User: What surface does this minibinder cover on the HicB family antitoxin from Francisella noatunensis?

Target: MKFRYKLQKDTNDSFLVTFPDIPEACTVIEKLEDLNNEATDALISAFDFYIESNMEIPCYKGKSSDVIFLSTNIALKVLLHNEFISSNIKKVDVFLT

Starting binder: SVDLSNMTLKEIKELAEEKPDEFEEGIRAMLGGDASPEQVKAVVATLKKYFKKGLAPLEEELQ

Structure prediction before any mutation:
């Protein structure tokens, strides 16, 4: 399970990190060695908004190399959340149709 | 109260087989406090379906 990121040089020694598929997530890093940890923390924080709002978390399935991989346990939480949301949508559609 | 976030997939599968009530409670906690019993059961059924196929297909889905 992976998410695209973009780096934009902000000021002399810092980078703005954004996520094309997760507009609610962003962070600023000063060293590229901090990217994985800070990007992961920004994604986890953004996922809380998706979970509270009962929204499917959009996962990236393309071939870009500029991606953050989730740990197994976080990836499982995202998978089960998305299955929960899909189950709700199907039940409502059947009832309304 | 079982915390699934600290368990391996194998440990979660074993919990689901040996202590199904604790497994379901762990799922409910992971989904959040406002998940209905029917929604929890749907997620439990989905995860059990993955476990029946073996852990490799689930690991592949999580990659």
């Amino acid at each position: 399970m992976k998410f695209r990121y973009k780096l934009q040089k902000d000021t002399n020694d810092s980078f703005l990190v954004t996520f094309p598929d997760i507009p609610e997530a962003c962070t600023v890093i000063e060293k590229l060695e901090d990217l994985n940890n800070e990007a992961t923390d920004a994604l986890i924080s953004a996922f809380d908004f998706y979970i509270e709002s009962n929204m499917e978390i959009p996962c990236y399935k393309g071939k870009s190399s500029d991606v953050i991989f989730l740990s197994t346990n976080i990836a499982l939480k995202v998978l089960l959340h998305n299955e929960f949301i899909s189950s709700n949508i199907k039940k409502v559609d059947v009832f309304l149709t | 109260s079982v915390d699934l976030s600290n368990m391996t997939l194998k440990e979660i599968k074993e919990l689901a087989e040996e202590k199904p009530d604790e497994f379901e409670e762990g799922i409910r906690a992971m989904l959040g406090g406002d998940a209905s019993p029917e929604q929890v059961k749907a997620v439990v059924a989905t995860l059990k379906k993955y476990f029946k196929k073996g852990l490799a297909p689930l690991e592949e889905e999580l990659q």

Reply: Mainly a helical stretch from target Thr72 to Phe84, with exposed hydrophobic side chains among polar ones. The binder's tail also pairs with the backbone of target Met1. Every structure and binding outcome here is computed, not measured.

User: Asp34→Lys in the binder: keep or toss?

Reply: Keep; predicted binding improves. Neither residue makes a steady target contact from this loop, though binder Tyr50 gains a hydrogen bond to target Glu83. The charge reversal may suit nearby acidic residues. This mutant becomes the reference, the best design so far, on which further changes build.

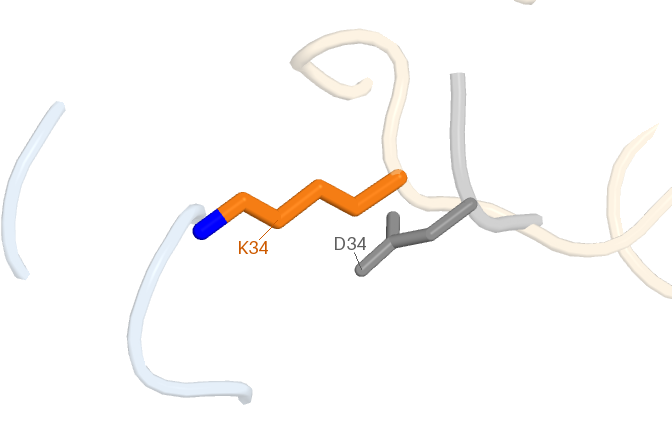
Asp34→Lys, with the old side chain gray and the new orange; target residues, blue in close-ups, are too distant to appear. Throughout, dashed lines are the polar contacts of just the one model drawn; a bond that most other predictions lack is treated as absent in the text.

User: Would you expect Gln39→Arg to destabilise the complex?

Reply: No, it is predicted to be much more stable. Gln39, in helix 3, packs against target Phe84. Arginine keeps that contact and hydrogen-bonds to target Asn54 and His81, probably thanks to its reach and multiple donors. The reference now carries it.

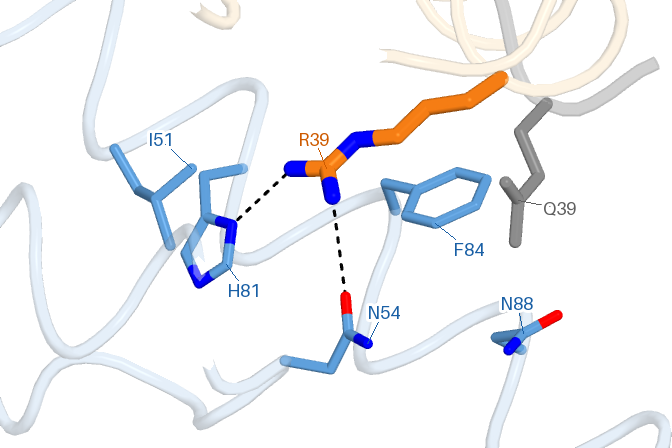
Gln39→Arg with target Asn54, His81 and Phe84.

User: Is Leu62→Ser a stronger or weaker candidate?

Reply: Far weaker, the prediction suggests. Leu62, in helix 4, rests against target Ala75, Leu76 and Leu79 while its backbone bonds to target Met1. Serine yields no reliable binding arrangement, presumably being too small and polar for that patch.

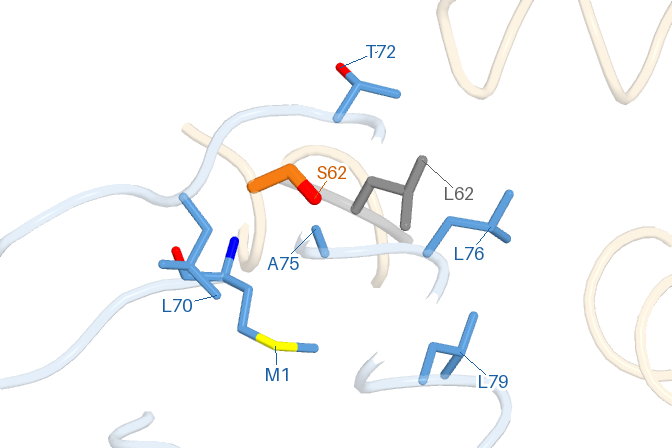
Leu62→Ser with target Met1, Ala75, Leu76 and Leu79.

User: Is Leu9→Gln likely to strengthen binding?

Reply: No, it is predicted to weaken it greatly. Leu9, in helix 1, leans on target Thr72, and with glutamine the binder cannot be confidently placed. This contact seems to need a nonpolar partner.

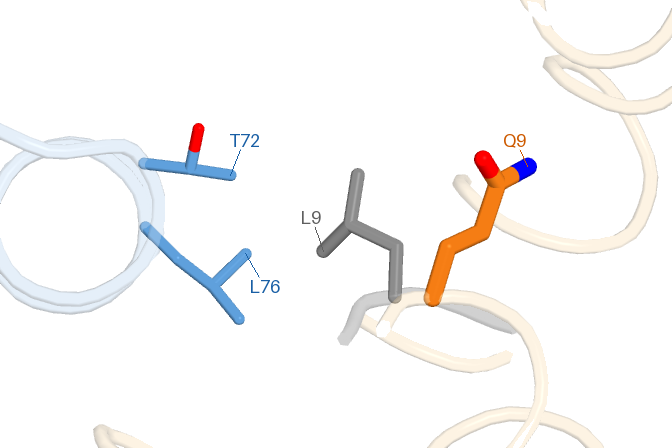
Leu9→Gln overlaid on the earlier pose, with target Thr72 and Leu76.

User: Summarise the binding consequence of Arg39→Ile.

Reply: Sharply reduced predicted binding, with no dependable pose. Isoleucine's short, branched side chain cannot replace arginine's hydrogen bonds to target Asn54 and His81, which may explain the loss.

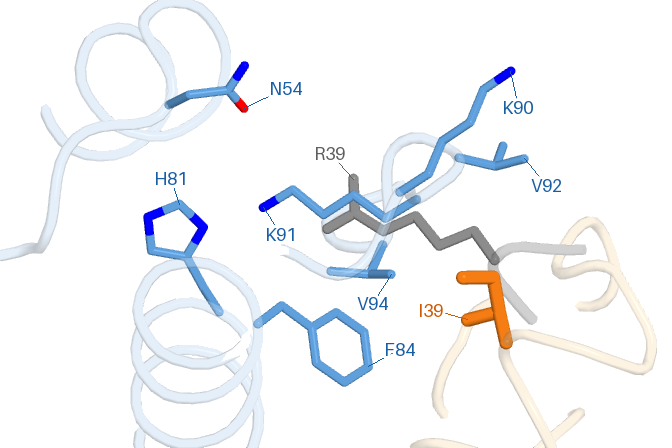
Arg39→Ile with target Asn54, His81 and Phe84.

User: Keep or toss Leu31→Arg?

Reply: Toss; modelled binding is much worse. Leu31, in helix 2, only grazes target Ile51, yet arginine leaves the docking uncertain. A charge may be hard to accommodate in this partly hydrophobic spot.

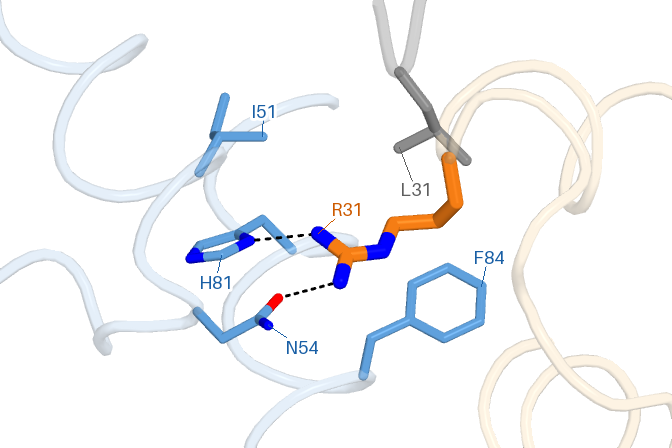
Leu31→Arg with target Ile51, Asn54, His81 and Phe84.

User: Would Leu58→Phe destabilise the complex?

Reply: Yes, severely, according to the prediction. Leu58, in helix 4, just brushes target Leu79, and the mutant has no convincing pose. So light a contact doesn't explain this; perhaps the ring disturbs the binder's own packing.

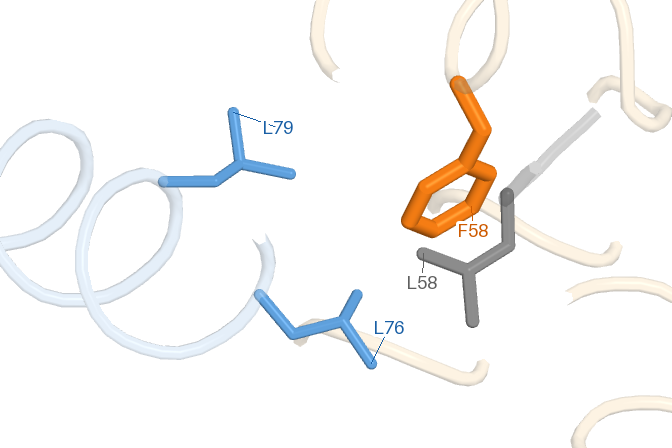
Leu58→Phe with target Leu76 and Leu79.

User: Does Val43→Leu make a stronger or weaker candidate?

Reply: Much weaker, as modelled. Val43, in helix 3, sits against target Leu80, while leucine touches both that residue and target Phe84. The added contact doesn't account for the drop, and the reference keeps valine.

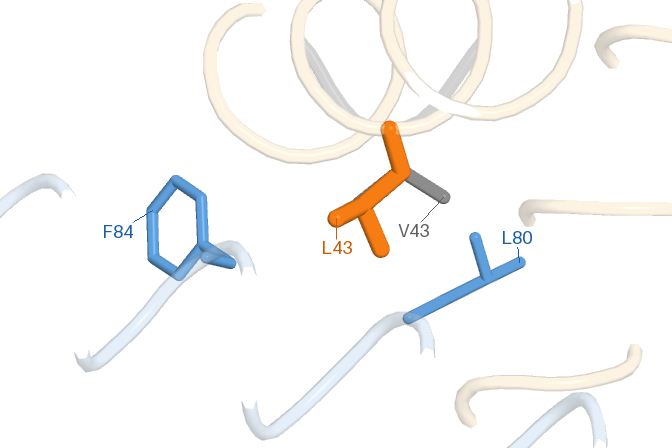
Val43→Leu with target Leu80 and Phe84.

User: Is Arg39→Glu likely to improve binding?

Reply: No, predicted binding falls steeply, and no trustworthy pose emerges. Glutamate is shorter, oppositely charged and unable to donate hydrogen bonds, so it probably cannot engage target Asn54 and His81 as arginine does.

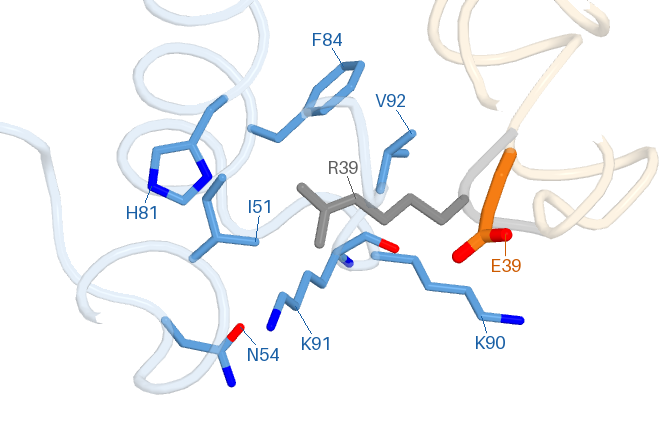
Arg39→Glu with target Asn54, His81 and Phe84.

User: What is the consequence of Arg39→Leu?

Reply: Greatly reduced binding is predicted, again without a settled pose. Leucine could in principle cover target Phe84, but offers target Asn54 and His81 no polar partner. Hydrophobicity alone appears insufficient here.

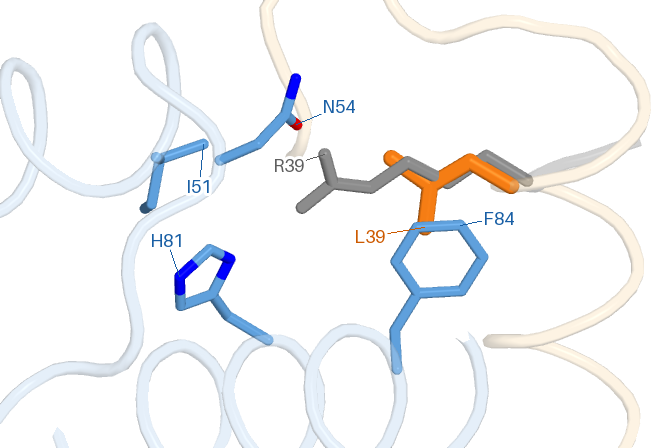
Arg39→Leu overlaid on the earlier pose, with target Asn54, His81 and Phe84.

User: Leu31→Phe: keep or toss?

Reply: Keep; computed binding improves. Where leucine scarcely reaches target Ile51, phenylalanine nestles against target Ile51, Lys77 and His81. The broad, uncharged ring seems to fill spare room, and it joins the reference.

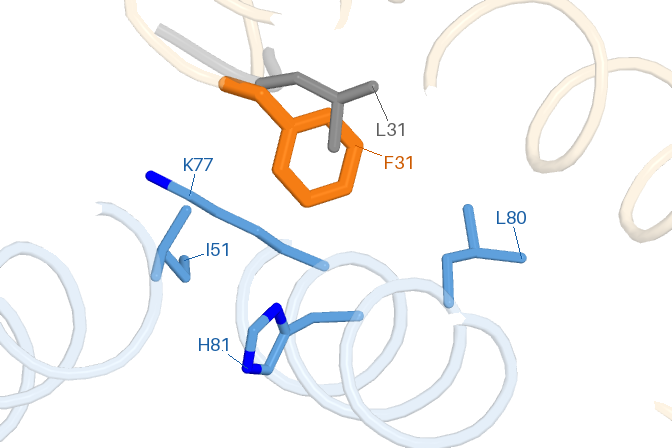
Leu31→Phe with target Ile51, Lys77 and His81.

User: Would you expect Arg39→Trp to destabilise the complex?

Reply: Yes, a large destabilisation is predicted. Tryptophan retains target Phe84 but trades arginine's hydrogen bonds for packing on target Ile89, Lys91 and Phe95. The binder shifts: its Phe31 leaves target Ile51, and its Leu4 and Met7 lose backbone bonds to target Asn73. The new contacts apparently cannot compensate.

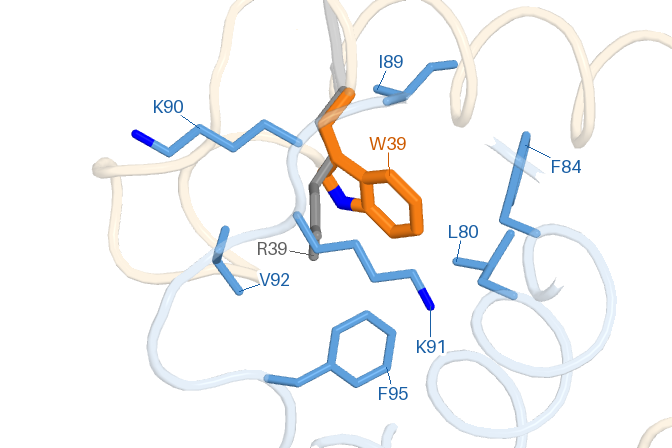
Arg39→Trp, with the old binder overlaid on the new pose, beside target Phe84, Ile89, Lys91 and Phe95.

User: Would Leu47→Phe be stronger or weaker?

Reply: Weaker, by the prediction. Leu47, in helix 3, contacts target Leu80, and phenylalanine adds target Leu76. Binder Met30 also reaches target Leu80, and binder Lys49 forms a salt bridge with target Glu83. These gains leave the decline unexplained, though the ring may fit awkwardly.

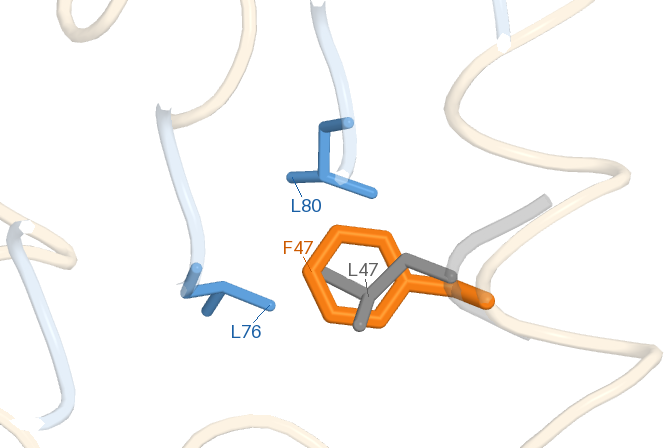
Leu47→Phe with target Leu76 and Leu80.

User: With Phe31 in the reference, is Val43→Leu likely to strengthen binding?

Reply: Yes, this time it is predicted to. Both side chains touch target Leu80, and the gains lie elsewhere: binder Ser5's backbone bonds to target Asn73, binder Lys34 forms a salt bridge with target Glu52, and binder Leu47 reaches target Leu76. Only position 31 differs from the earlier attempt, so Phe31 may seat the binder in a way that accommodates leucine. Leu43 enters the reference.

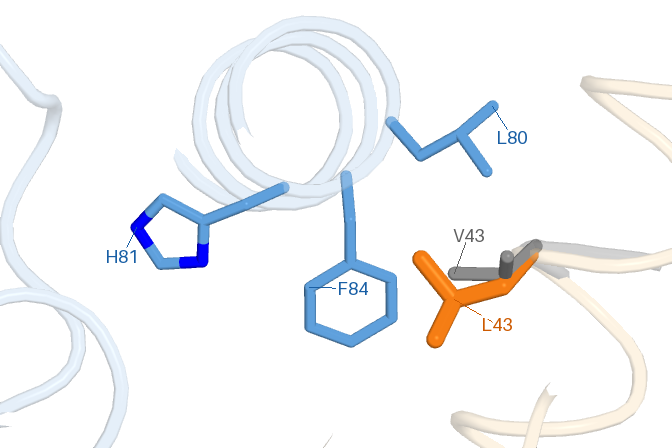
Val43→Leu with target Leu80, His81 and Phe84.

User: Summarise what Leu62→Pro does to binding.

Reply: It is predicted to reduce it drastically, leaving no credible pose. Like serine, proline probably cannot cover target Ala75, Leu76 and Leu79 as leucine does. It also lacks a backbone NH, which could upset the helix or the pairing with target Met1.

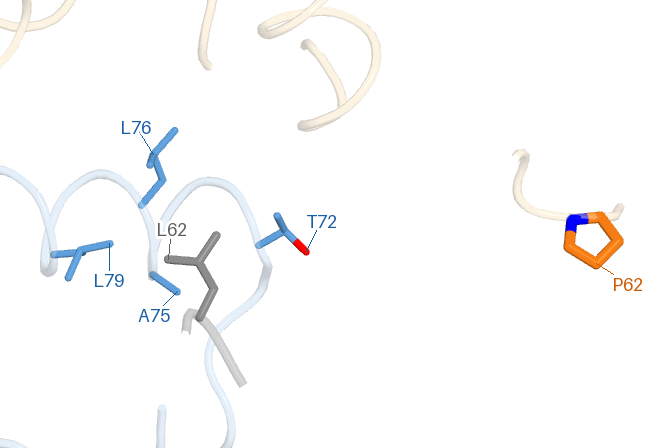
Leu62→Pro overlaid on the earlier pose, with target Ala75, Leu76 and Leu79.

User: Keep or toss Met7→Gln?

Reply: Either; predicted binding is about the same. This loop position bonds to target Asn73 through its backbone, which glutamine does too, although binder Ser5 loses its equivalent bond. The side chain seems to matter little, and Met7 stays.

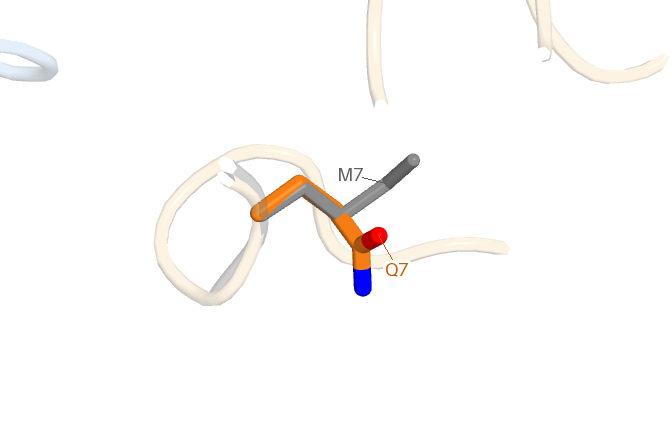
Met7→Gln, with no target residue near enough to draw.

User: Would Ile12→Ser destabilise the complex?

Reply: No, modelled stability hardly changes. Ile12, in helix 1, skims target Asn73 and Leu76, whereas serine makes no lasting contact, and binder Phe31 slips off target His81. Those contacts look dispensable, but without a gain the reference stands.

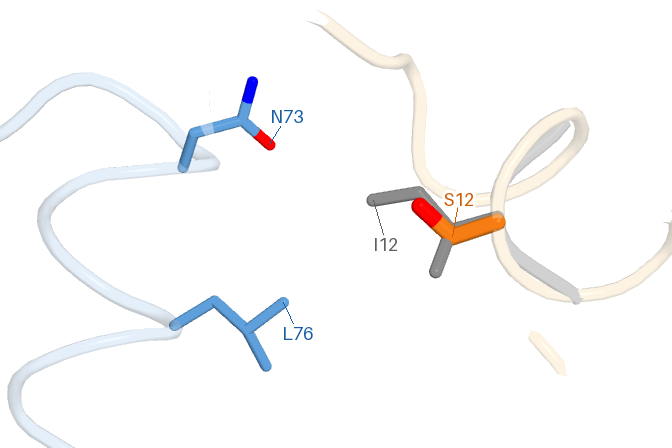
Ile12→Ser with target Asn73 and Leu76.

User: Is Phe31→Met a stronger or weaker candidate?

Reply: Weaker, the prediction says. Methionine keeps target Ile51 and His81 but misses target Lys77, and binder Tyr50 stops packing on target Glu83. Binder Arg39 regains a bond to target His81 and binder Leu43 touches target Phe84, yet a flexible chain seems to fill this space less well than a ring. Phe31 stays.

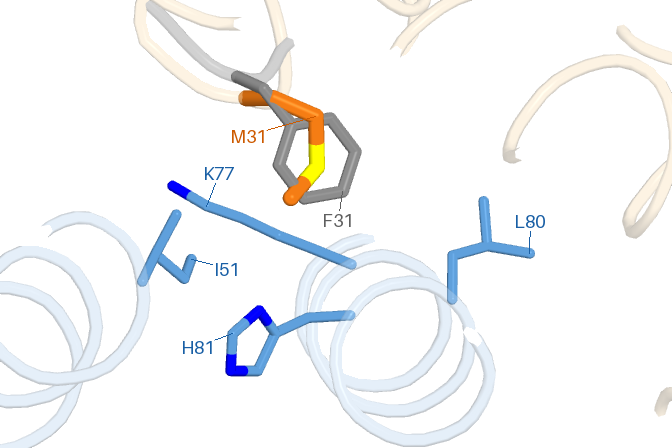
Phe31→Met with target Ile51, Lys77 and His81.

User: Is Leu4→Phe likely to strengthen binding?

Reply: No, it is predicted to be neutral. Leu4's backbone bonds to target Asn73 from the opening loop, whereas phenylalanine only brushes that residue. Binder Met7 loses its bond there too, perhaps offset by binder Met30 meeting target Leu76. The reference is unchanged.

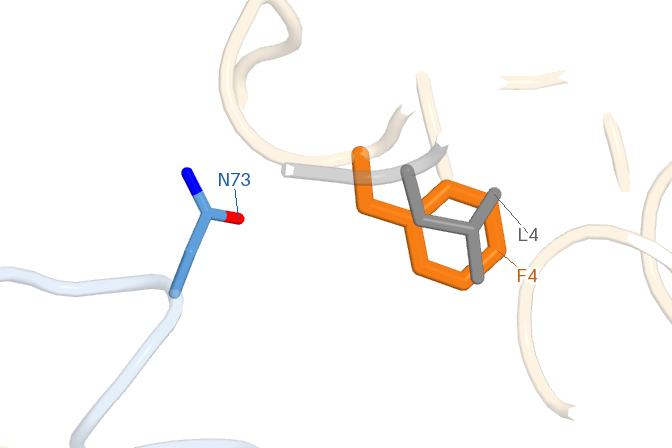
Leu4→Phe with target Asn73.

User: Which design is best overall?

Reply: The one combining Leu31→Phe, Asp34→Lys, Gln39→Arg and Val43→Leu. It is predicted to bind far better than the starting design, with a confidently modelled interface.

Final binder: SVDLSNMTLKEIKELAEEKPDEFEEGIRAMFGGKASPERVKALVATLKKYFKKGLAPLEEELQ

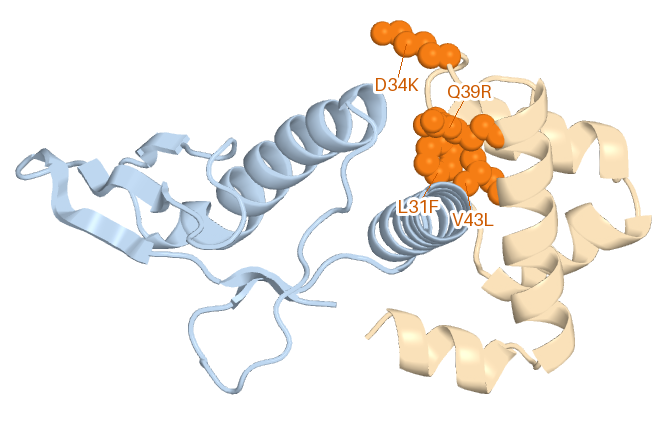
The final complex, with the target pale blue, the binder pale orange and the changed side chains as orange spheres.

User: What does this target want from a binder?

Reply: The predictions favor well-fitted hydrophobic packing with polar contacts around it. Leucine suits binder position 62 against target Ala75, Leu76 and Leu79, position 9 against target Thr72, and position 47 against target Leu76 and Leu80. Position 31 does best with an aromatic ring among target Ile51, Lys77 and His81, and leucine at 43, over target Leu80, helps only once that ring is present.

Position 39 favors arginine, which lies on target Phe84 while hydrogen-bonding to target Asn54 and, in some designs, His81. Lysine at 34 can pair with target Glu52. Backbone bonds to target Met1 and Asn73 hold the binder's ends, while positions 4, 7 and 12 tolerate the changes tried.

The predictions argue against polar replacements at 9 and 62, proline at 62, arginine at 31, phenylalanine at 47 or 58, and hydrophobic or acidic residues at 39. Extra contacts alone do not guarantee better predicted binding.